# Editing an antibody Fv against Aphanomyces Aste57867_18108

The target is the Aphanomyces protein Aste57867_18108, possibly a single domain of it: MPPTAPTAAASKKTIEESFRGESTRRAYNTYQKQFEAFLQAHKGGIAPEAAGTEDCTDFFHDLYTRGKKARTIDLAKSALVALFNSKSIKPNPAQDAIARQYIVGLQKFNKKNNID

The starting VH and VL, each numbered sequentially, are: VH: QVQLTESGPGLVAPSQSLSITCTVSGFSLTLYGVHWVRQPPGKGLEWLVVITWNGGESYNSALKSRLSISKDNSKSQVFLKMNSLQTDDTAMYYCARLGYRAYWGQGTTLTVSS VL: DIELTQSPATLSVTPGDSVSLSCRASQSEDSVVHWYQQKSHESPRLLIKYYDLLGSGIPSRFSGSGSGTDFTLSINSVETEDFGMYFCQQYDKGLVTFGGGTKLEIK

Predicted structure:
């Protein structure tokens, strides 16, 4: 078990916020690494900084074809938004209307076809 | 404007080595990978190698023992070396930026002849 | 490694015909194939991007389809500028594979 805060007892809220921050960071890092691997494998070896909106929606579709659910893919979108924000890329390719519309379209497709 | 230009020796004797340079403009080698592809006369395309944005290298497994790739990001140049040339290495050699939008050089002809 | 087999090797057609070119992968991939056109004495040109999207400036008479190991490039009403070579291509873990090509020629 990793060491925690200093010898003074931390509040329950502080401990919970530390855990939530790490869990979110790990999830984002997972999808960001998967996006980099996707770009290497399928987009000719480009840097994340060079990716555009269509590279993002292609990645989301790749996750869909691998069986990932719309909620999971929406989390992946959030991870990419964070990635591009961390690199100060403007406009953010993962926040483009086309990227949002893909996610909405997937949710509507799943609902209409009783997937879940 | 994205451009790629190959420069090579043209004619090389068997058993010698090939060195070809790809000079790029309109994009940074720190952001995009560059691929080498060859095409023997009257035949199809054969992928050789890539060097990725961060310096990763992947090789055609059949040719890996004879190929090497490197780049100089500051000079916008990618270098292909192929050892132990044979006559069936005669081809047009292209460098290309592949992916969502593909850009190809005009190619440079290599003839391997004794 | 993936091998891509294109068939037929040659298609002889009259302008106005509709044709289909086949590309078969040796391994099952949950990915798409890319299609290139190469006219005589020119570099290849991207026709079909990821997920059957047309490349920049590509006429709508071109379309891609298929899944698993079987992929098709369709040309609805062939025009004289369409004659040339057609190659399919896949990425696999950073590697690139091209098919052997199909020559589309005038009858």
């Amino acid at each position: 078990m990793p060491p925690t805060a200093p010898t003074a007892a931390a509040s329950k809220k502080t401990i919970e916020e530390s855990f939530r921050g790490e869990s979110t960071r790990r999830a984002y890092n997972t999808y960001q690494k998967q996006f980099e691997a996707f770009l290497q494998a399928h987009k000719g070896g480009i840097a994340p900084e060079a990716a555009g909106t269509e590279d993002c929606t292609d990645f989301f579709h790749d996750l869909y074809t691998r069986g990932k659910k719309a909620r999971t893919i929406d989390l992946a979108k959030s991870a990419l938004v964070a990635l591009f924000n961390s690199k100060s890329i403007k406009p953010n390719p993962a926040q483009d209307a086309i990227a949002r519309q893909y996610i909405v379209g997937l949710q509507k497709f799943n609902k209409k076809n009783n997937i879940d | 404007q994205v451009q790629l230009t190959e420069s090579g020796p043209g004619l090389v004797a068997p058993s010698q080595s090939l060195s070809i340079t790809c000079t790029v403009s309109g994009f940074s080698l720190t952001l995009y990978g560059v691929h080498w592809v060859r095409q023997p006369p009257g035949k199809g395309l054969e992928w050789l190698v890539v060097i990725t944005w961060n310096g990763g290298e992947s090789y055609n497994s059949a040719l890996k023992s004879r190929l090497s790739i490197s780049k100089d990001n500051s000079k916008s140049q990618v270098f292909l070396k192929m050892n132990s040339l044979q006559t069936d290495d005669t081809a047009m050699y292209y460098c290309a930026r592949l992916g969502y939008r593909a850009y190809w050089g005009q190619g440079t002809t290599l003839t391997v002849s004794s | 490694d993936i091998e891509l087999t294109q068939s037929p090797a040659t298609l002889s057609v009259t302008p106005g015909d509709s044709v289909s070119l086949s590309c078969r992968a040796s391994q099952s991939e949950d990915s798409v194939v890319h299609w290139y056109q190469q006219k005589s004495h020119e570099s290849p040109r991207l026709l079909i991007k990821y997920y059957d999207l047309l490349g920049s400036g590509i006429p709508s008479r071109f379309s891609g389809s298929g899944s698993g190991t079987d992929f098709t490039l369709s040309i609805n009403s062939v025009e004289t500028e369409d004659f040339g070579m057609y190659f399919c291509q896949q990425y696999d873990k950073g590697l690139v594979t091209f098919g052997g090509g199909t020559k589309l020629e005038i009858k």

All structures and binding effects here are computed, and none is measured.

## Trial 1: VH G99D+Y100S

Problem: Does VH G99D+Y100S reduce the binder's hold on the target?

Solution: No, the predicted hold becomes firmer. In CDR-H3, G99 only grazes target K43 and G44, whereas D99 packs against target I46. S100 trades tyrosine's packing and hydrogen bond with target E54 for hydrogen bonds to target K43 and D55. VL K49 also gains a salt bridge to E54, perhaps because the ring is gone. Neither edit can be credited alone, and both carry forward.

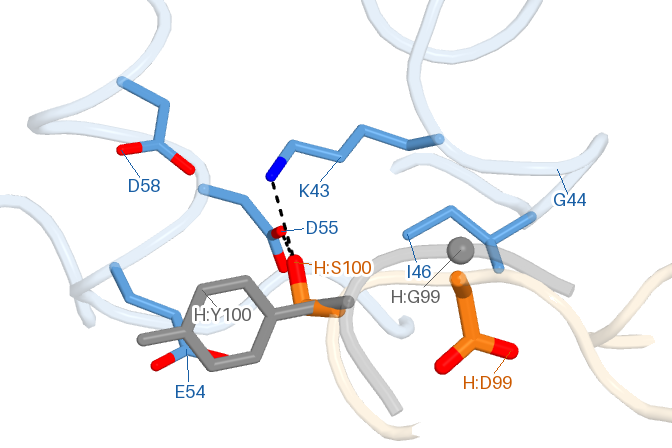
VH G99D+Y100S near target K43, I46, E54 and D55, with old side chains gray, new ones orange and target residues blue. These views use one predicted model apiece and draw its polar contacts as dashes; the description keeps to bonds found in a majority of the models.

## Trial 2: VH W53I + VL Y91H

Problem: Does VH W53I + VL Y91H improve binding?

Solution: No, predicted binding is far worse, with no reliable placement on the target. W53 in CDR-H2 covers target I46, A47 and P48 and forms a backbone hydrogen bond with target G45. Y91 in CDR-L3 rests against target A41 and H42. Losing tryptophan's broad surface may be costly, but either edit could be responsible. Both are dropped.

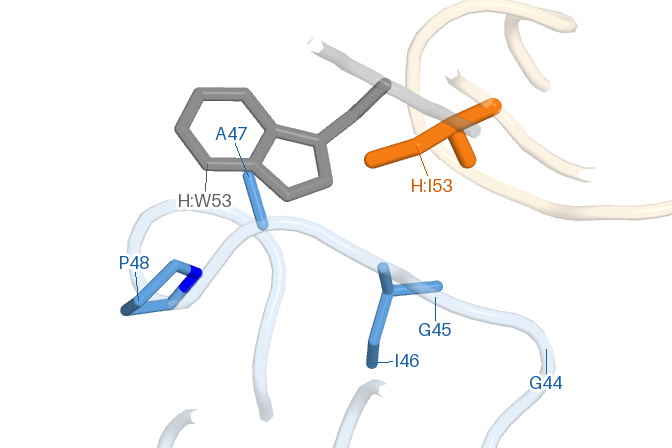
VH W53I beside target G45, I46, A47 and P48.

## Trial 3: VL Y51T

Problem: Is the VL Y51T variant worse at binding than the best design so far?

Solution: Yes, it is predicted to be far worse, and its pose is uncertain. Y51 in CDR-L2 only brushes target H61, too little contact to explain the loss. The ring may help shape its own loop, and it stays.

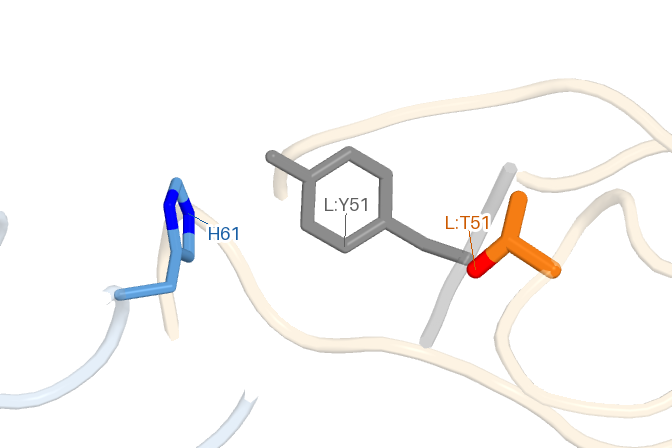
VL Y51T beside target H61.

## Trial 4: VL G94W

Problem: Does VL G94W loosen the hold on the target?

Solution: Yes, the modelled hold is reduced. G94 in CDR-L3 makes a backbone hydrogen bond with target A41. Tryptophan loses it and packs against target Q40, while VL Y91 adds contact with target G44. The close backbone approach seems worth more than this packing, so glycine stays.

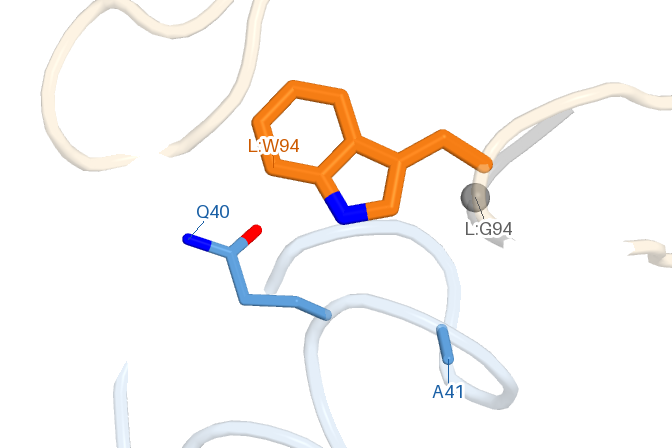
VL G94W beside target Q40 and A41.

## Trial 5: VH G33M+T52S

Problem: Does VH G33M+T52S make the binder bind better?

Solution: No, computed binding is far worse, and no dependable pose emerges. G33 in CDR-H1 bonds backbone to backbone with target G45, and T52 in CDR-H2 packs against that same residue. Methionine may crowd the spot, while serine removes a methyl group. Their effects cannot be separated, and both are discarded.

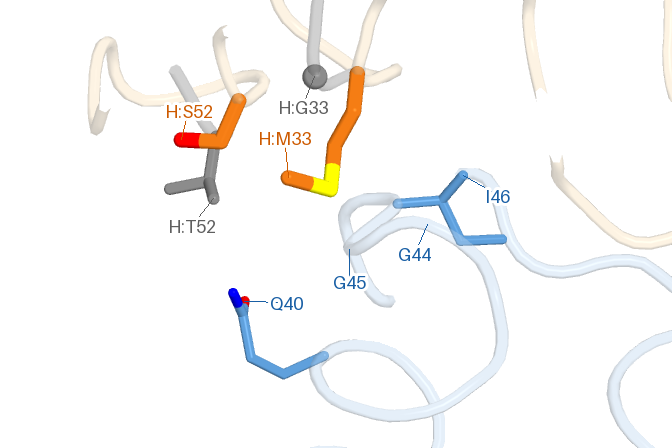
VH G33M+T52S near target Q40, G44, G45 and I46.

## Trial 6: VL Y91W

Problem: Does the VL Y91W variant bind less well than the best design so far?

Solution: No, the two are predicted to be comparable. Tyrosine packs against target A41 and H42. Tryptophan lies against target H42 and G44 and hydrogen-bonds to the H42 backbone. The larger ring appears to fit without a net benefit, so it is not adopted.

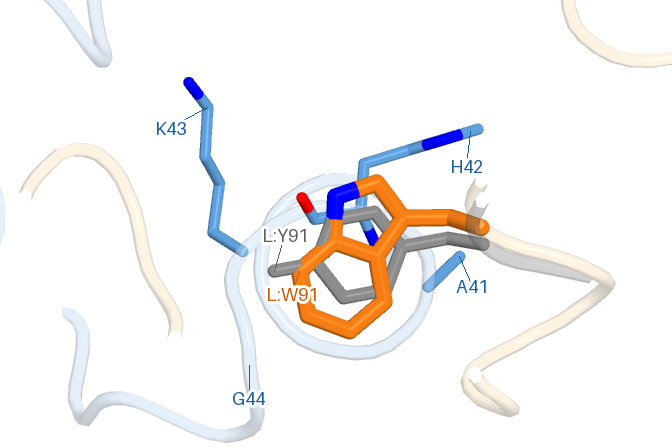
VL Y91W beside target A41, H42 and G44.

## Trial 7: VL G94L

Problem: Does VL G94L weaken the binder's hold?

Solution: Yes, a weaker hold is expected. Like tryptophan, leucine exchanges the backbone bond to target A41 for packing on target Q40. New contacts elsewhere, VH D99 against target K43 and a salt bridge from VL D30 to target R66, do not compensate. Glycine stays, apparently suiting this close approach better than bulky side chains.

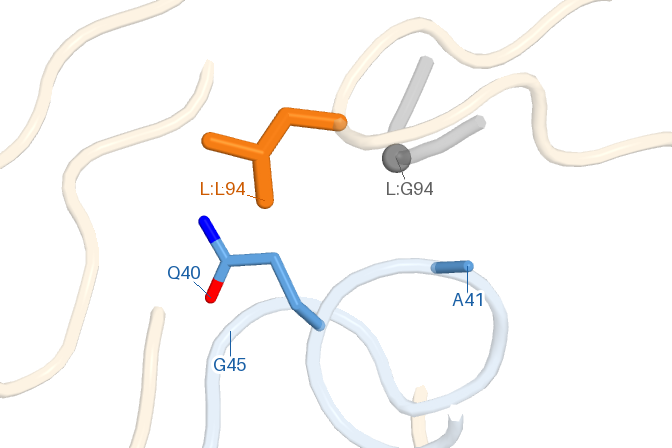
VL G94L near target Q40, A41 and G45.

## Trial 8: VH G33P

Problem: Does VH G33P strengthen binding?

Solution: No, predicted binding falls sharply, and the complex cannot be modelled with confidence. Proline restricts the backbone and lacks an amide hydrogen, either of which could disrupt glycine's hydrogen bond with target G45. The edit is dropped.

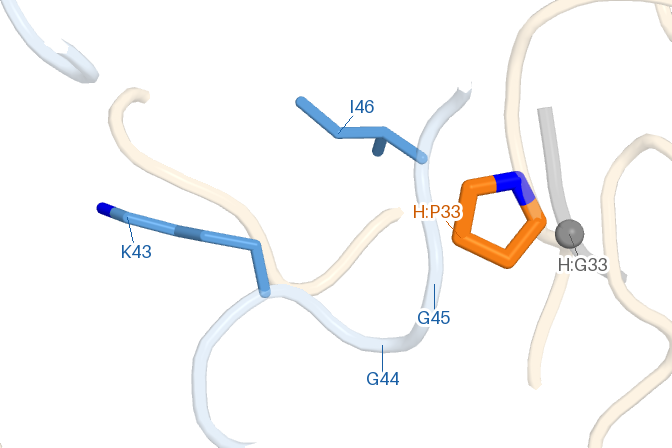
VH G33P beside target K43, G44, G45 and I46.

## Trial 9: VH L98F

Problem: Is VH L98F a poorer binder than the best design so far?

Solution: Yes, it is predicted to be worse. L98 in CDR-H3 lightly touches target K43 and G44, while F98 forms a backbone hydrogen bond with G44. VL V32 and Y50 gain packing on target H42 and K43 respectively, and VL K49 pairs with target D58. These gains do not explain the decline. Leucine stays.

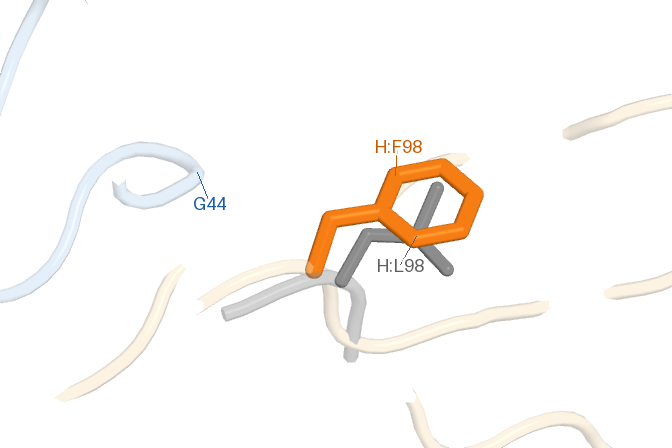
VH L98F beside target G44.

## Trial 10: VH L98I

Problem: Does VH L98I reduce the hold on the target?

Solution: No, the computed hold is essentially unaffected. Isoleucine skims target K43 and G44 just as leucine does, and their similar size and hydrophobicity probably make them interchangeable. The edit is not kept.

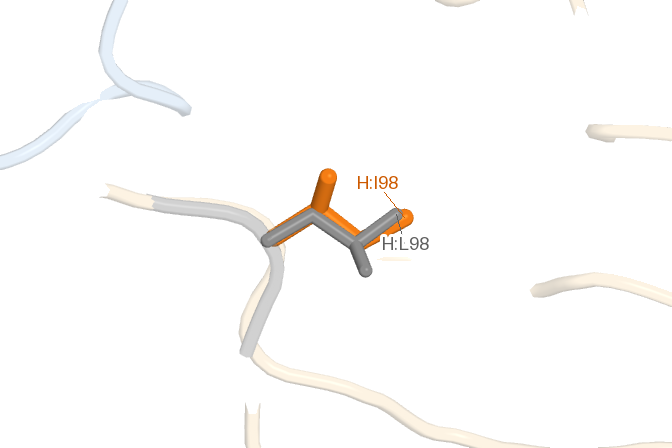
VH L98I, with no target residue close enough to be drawn.

## Trial 11: VH G33Y

Problem: Does binding improve with VH G33Y?

Solution: No, it is predicted to be far worse, with no trustworthy pose. Tyrosine adds a large ring where glycine meets the backbone of target G45. Together with the methionine and proline variants, this suggests there is little room for a side chain. Glycine stays.

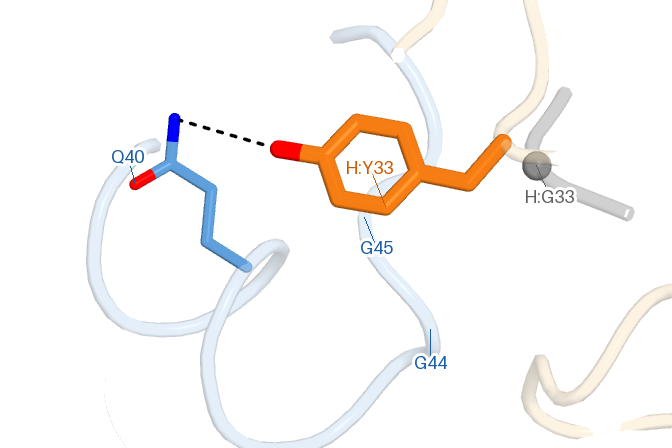
VH G33Y near target Q40, G44 and G45.

## Trial 12: VL Y91G

Problem: Is the VL Y91G variant worse at binding than the best design so far?

Solution: Yes, it is worse in the prediction. Tyrosine's packing against target A41 and H42 dwindles to a faint touch. This position seems to need enough side chain to reach the end of the target helix, so the edit is dropped.

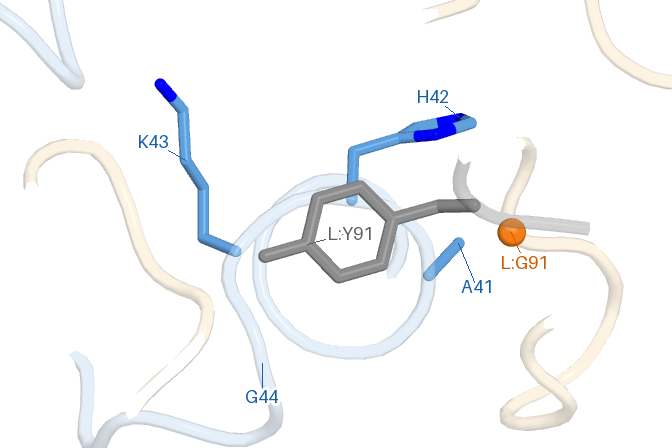
VL Y91G beside target A41 and H42.

## Trial 13: VH V50S

Problem: Does VH V50S loosen the binder's hold?

Solution: No, the expected hold is about the same. V50 in CDR-H2 hardly reaches target G44, and serine makes no lasting target contact. VL Y50 gains a hydrogen bond to target K43, and VL Y91 packs on G44. VH position 50 appears to contribute little directly, and valine remains.

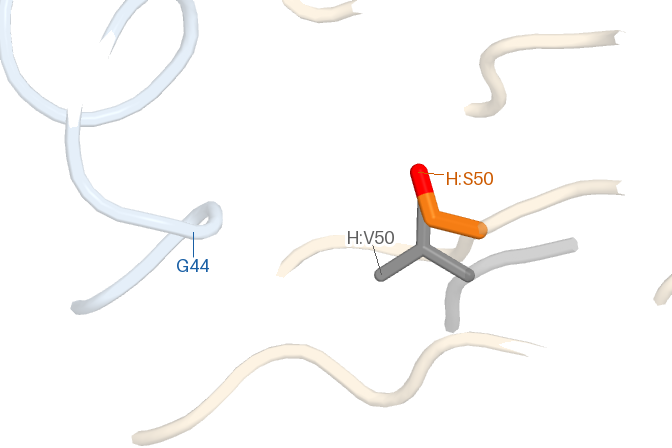
VH V50S near target G44.

## Trial 14: VH L98F + VL Y50R

Problem: Does VH L98F + VL Y50R give better binding?

Solution: No, predicted binding stays about the same. F98 again bonds to the backbone of target G44. In CDR-L2, R50 replaces tyrosine's packing on target D58 with a salt bridge, but sits near the like charge of target K43.

VH T52 and VL K93 gain hydrogen bonds to target Q40 and A41 respectively, and VL Y91 packs on G44. Meanwhile VH H35 loses its bond to G44, and VH S100 loses those to target K43 and D55. Since L98F alone fares worse, arginine may offset its cost. Neither edit is kept.

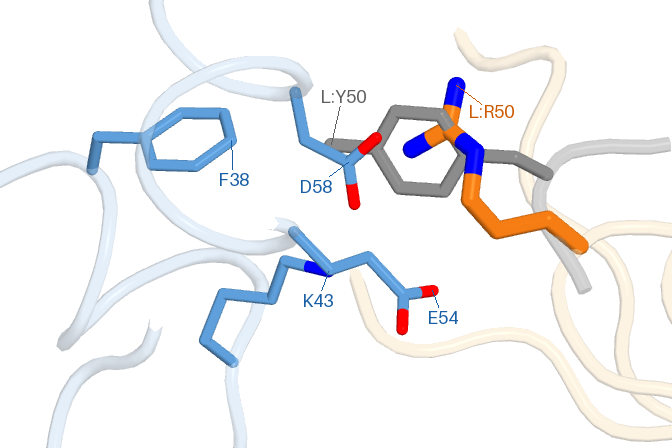
VL Y50R near target F38, K43, E54 and D58.

## Trial 15: VL V32H

Problem: Does the VL V32H variant bind less well than the best design so far?

Solution: No, it is predicted to bind better. V32 in CDR-L1 has no consistent target contact, while histidine just reaches target D62. A longer, polar side chain may suit this acidic neighbor, though so light a contact hardly explains the gain. The edit carries forward.

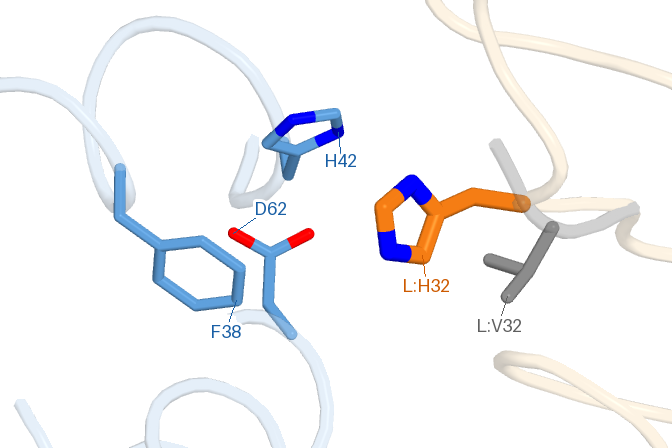
VL V32H near target F38, H42 and D62.

## Trial 16: VH L98F

Problem: With VL H32 in place, does VH L98F reduce the hold?

Solution: Yes, the modelled hold is reduced. Leucine's light touch again gives way to a backbone bond with target G44. VL H32 hydrogen-bonds to target D62, and VL K49 pairs with target D58 but approaches the positive target K43. Repulsion may contribute, though it does not account for the earlier L98F result. Leucine stays.

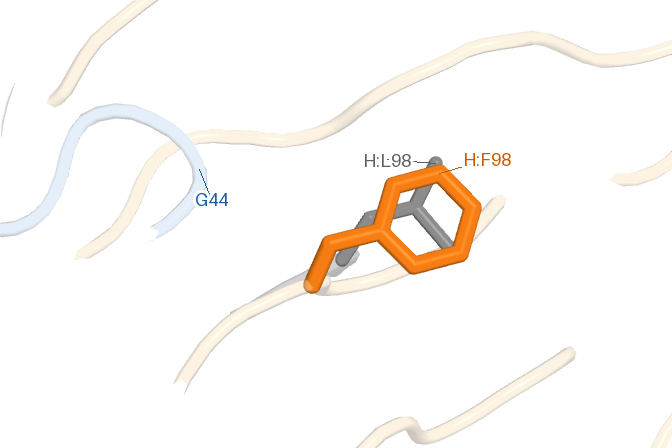
VH L98F next to target G44.

## Trial 17: VL Y91I

Problem: Does VL Y91I make the binder bind better?

Solution: Yes, predicted binding goes up. Tyrosine here packs against target H42 and G44. Isoleucine keeps the H42 packing and adds a backbone hydrogen bond to it. VH H35 now packs on G44, VL H32 packs on target F38, and VL K93 bonds backbone to backbone with target A41. Isoleucine may supply the packing that glycine lacks while letting neighbors settle closer than an aromatic ring does. The edit carries forward.

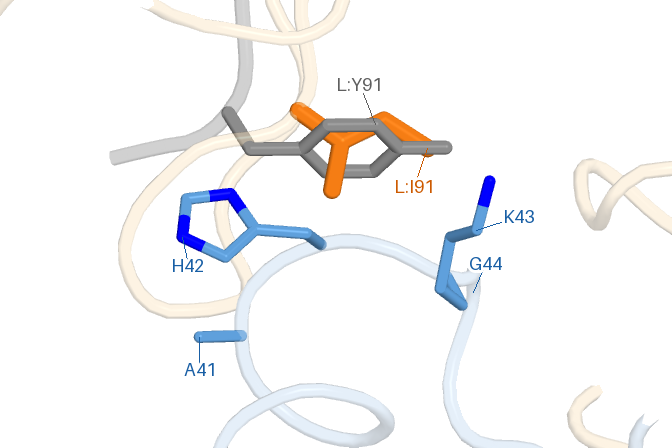
VL Y91I beside target A41, H42 and G44.

## Trial 18: VH L98T

Problem: Is VH L98T worse at binding than the best design so far?

Solution: Yes, it is computed to be worse. Threonine grazes target K43 and G44 as leucine does, but VH H35 loses its hydrogen bond to the G44 backbone. A medium aliphatic side chain may support this region better than a small polar one or a ring. Leucine stays.

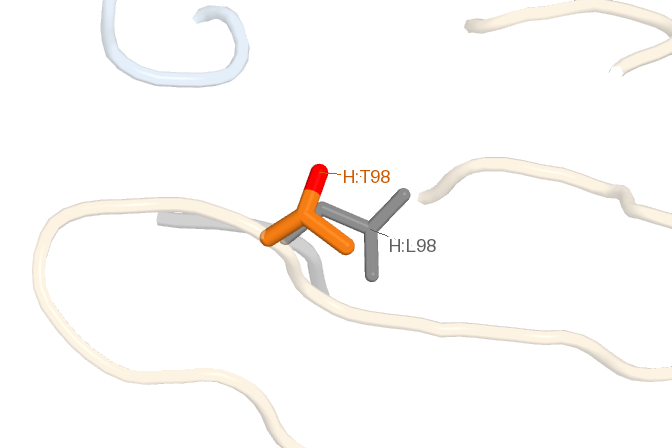
VH L98T, with no target residue near enough to show.

## The resulting design

The best design overall combines VH G99D+Y100S with VL V32H+Y91I: VH: QVQLTESGPGLVAPSQSLSITCTVSGFSLTLYGVHWVRQPPGKGLEWLVVITWNGGESYNSALKSRLSISKDNSKSQVFLKMNSLQTDDTAMYYCARLDSRAYWGQGTTLTVSS VL: DIELTQSPATLSVTPGDSVSLSCRASQSEDSHVHWYQQKSHESPRLLIKYYDLLGSGIPSRFSGSGSGTDFTLSINSVETEDFGMYFCQQIDKGLVTFGGGTKLEIK

It is predicted to bind far better than the starting design, with moderate confidence in the modelled interface.

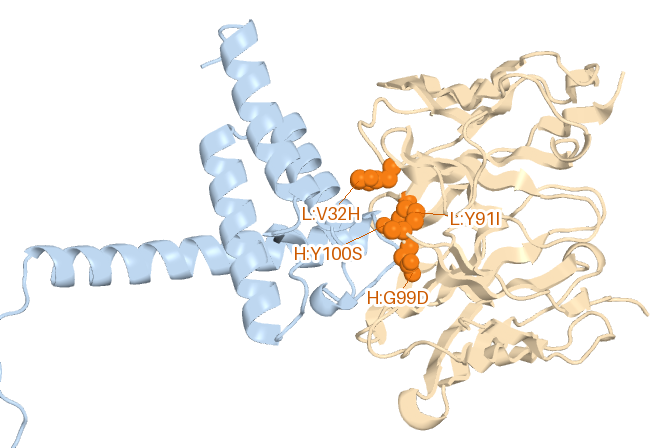
The whole final complex, with the target pale blue, the binder pale orange and side chains that differ from the start as orange spheres.

## What this target wants from a binder

The predictions favor close backbone contact with the target loop from K43 to A47. VH L31, G33, H35 and W53 hydrogen-bond to its backbone, while VH Y32, T52, W53 and D99 pack around it. Keep glycine at VH 33, leucine or isoleucine at VH 98, and probably tryptophan at VH 53.

At the target helix bearing F38, A41 and H42, they favor histidine at VL 32, the compact hydrophobic isoleucine at VL 91, and glycine at VL 94, whose backbone joins that of VL K93 in bonding to A41.

Along target E54, D55, D58 and H61, they favor VH D99 and S100 as a pair, with serine bonding to D55 and K43. VL K49 supplies a positive partner for E54, and VL Y50 and Y51 lay tyrosine rings against D58 and H61.

The predictions argue against bulk at VH 33 or VL 94, proline at VH 33, glycine at VL 91, threonine at VL 51 or VH 98, and phenylalanine alone at VH 98. Added contacts do not by themselves mean stronger predicted binding.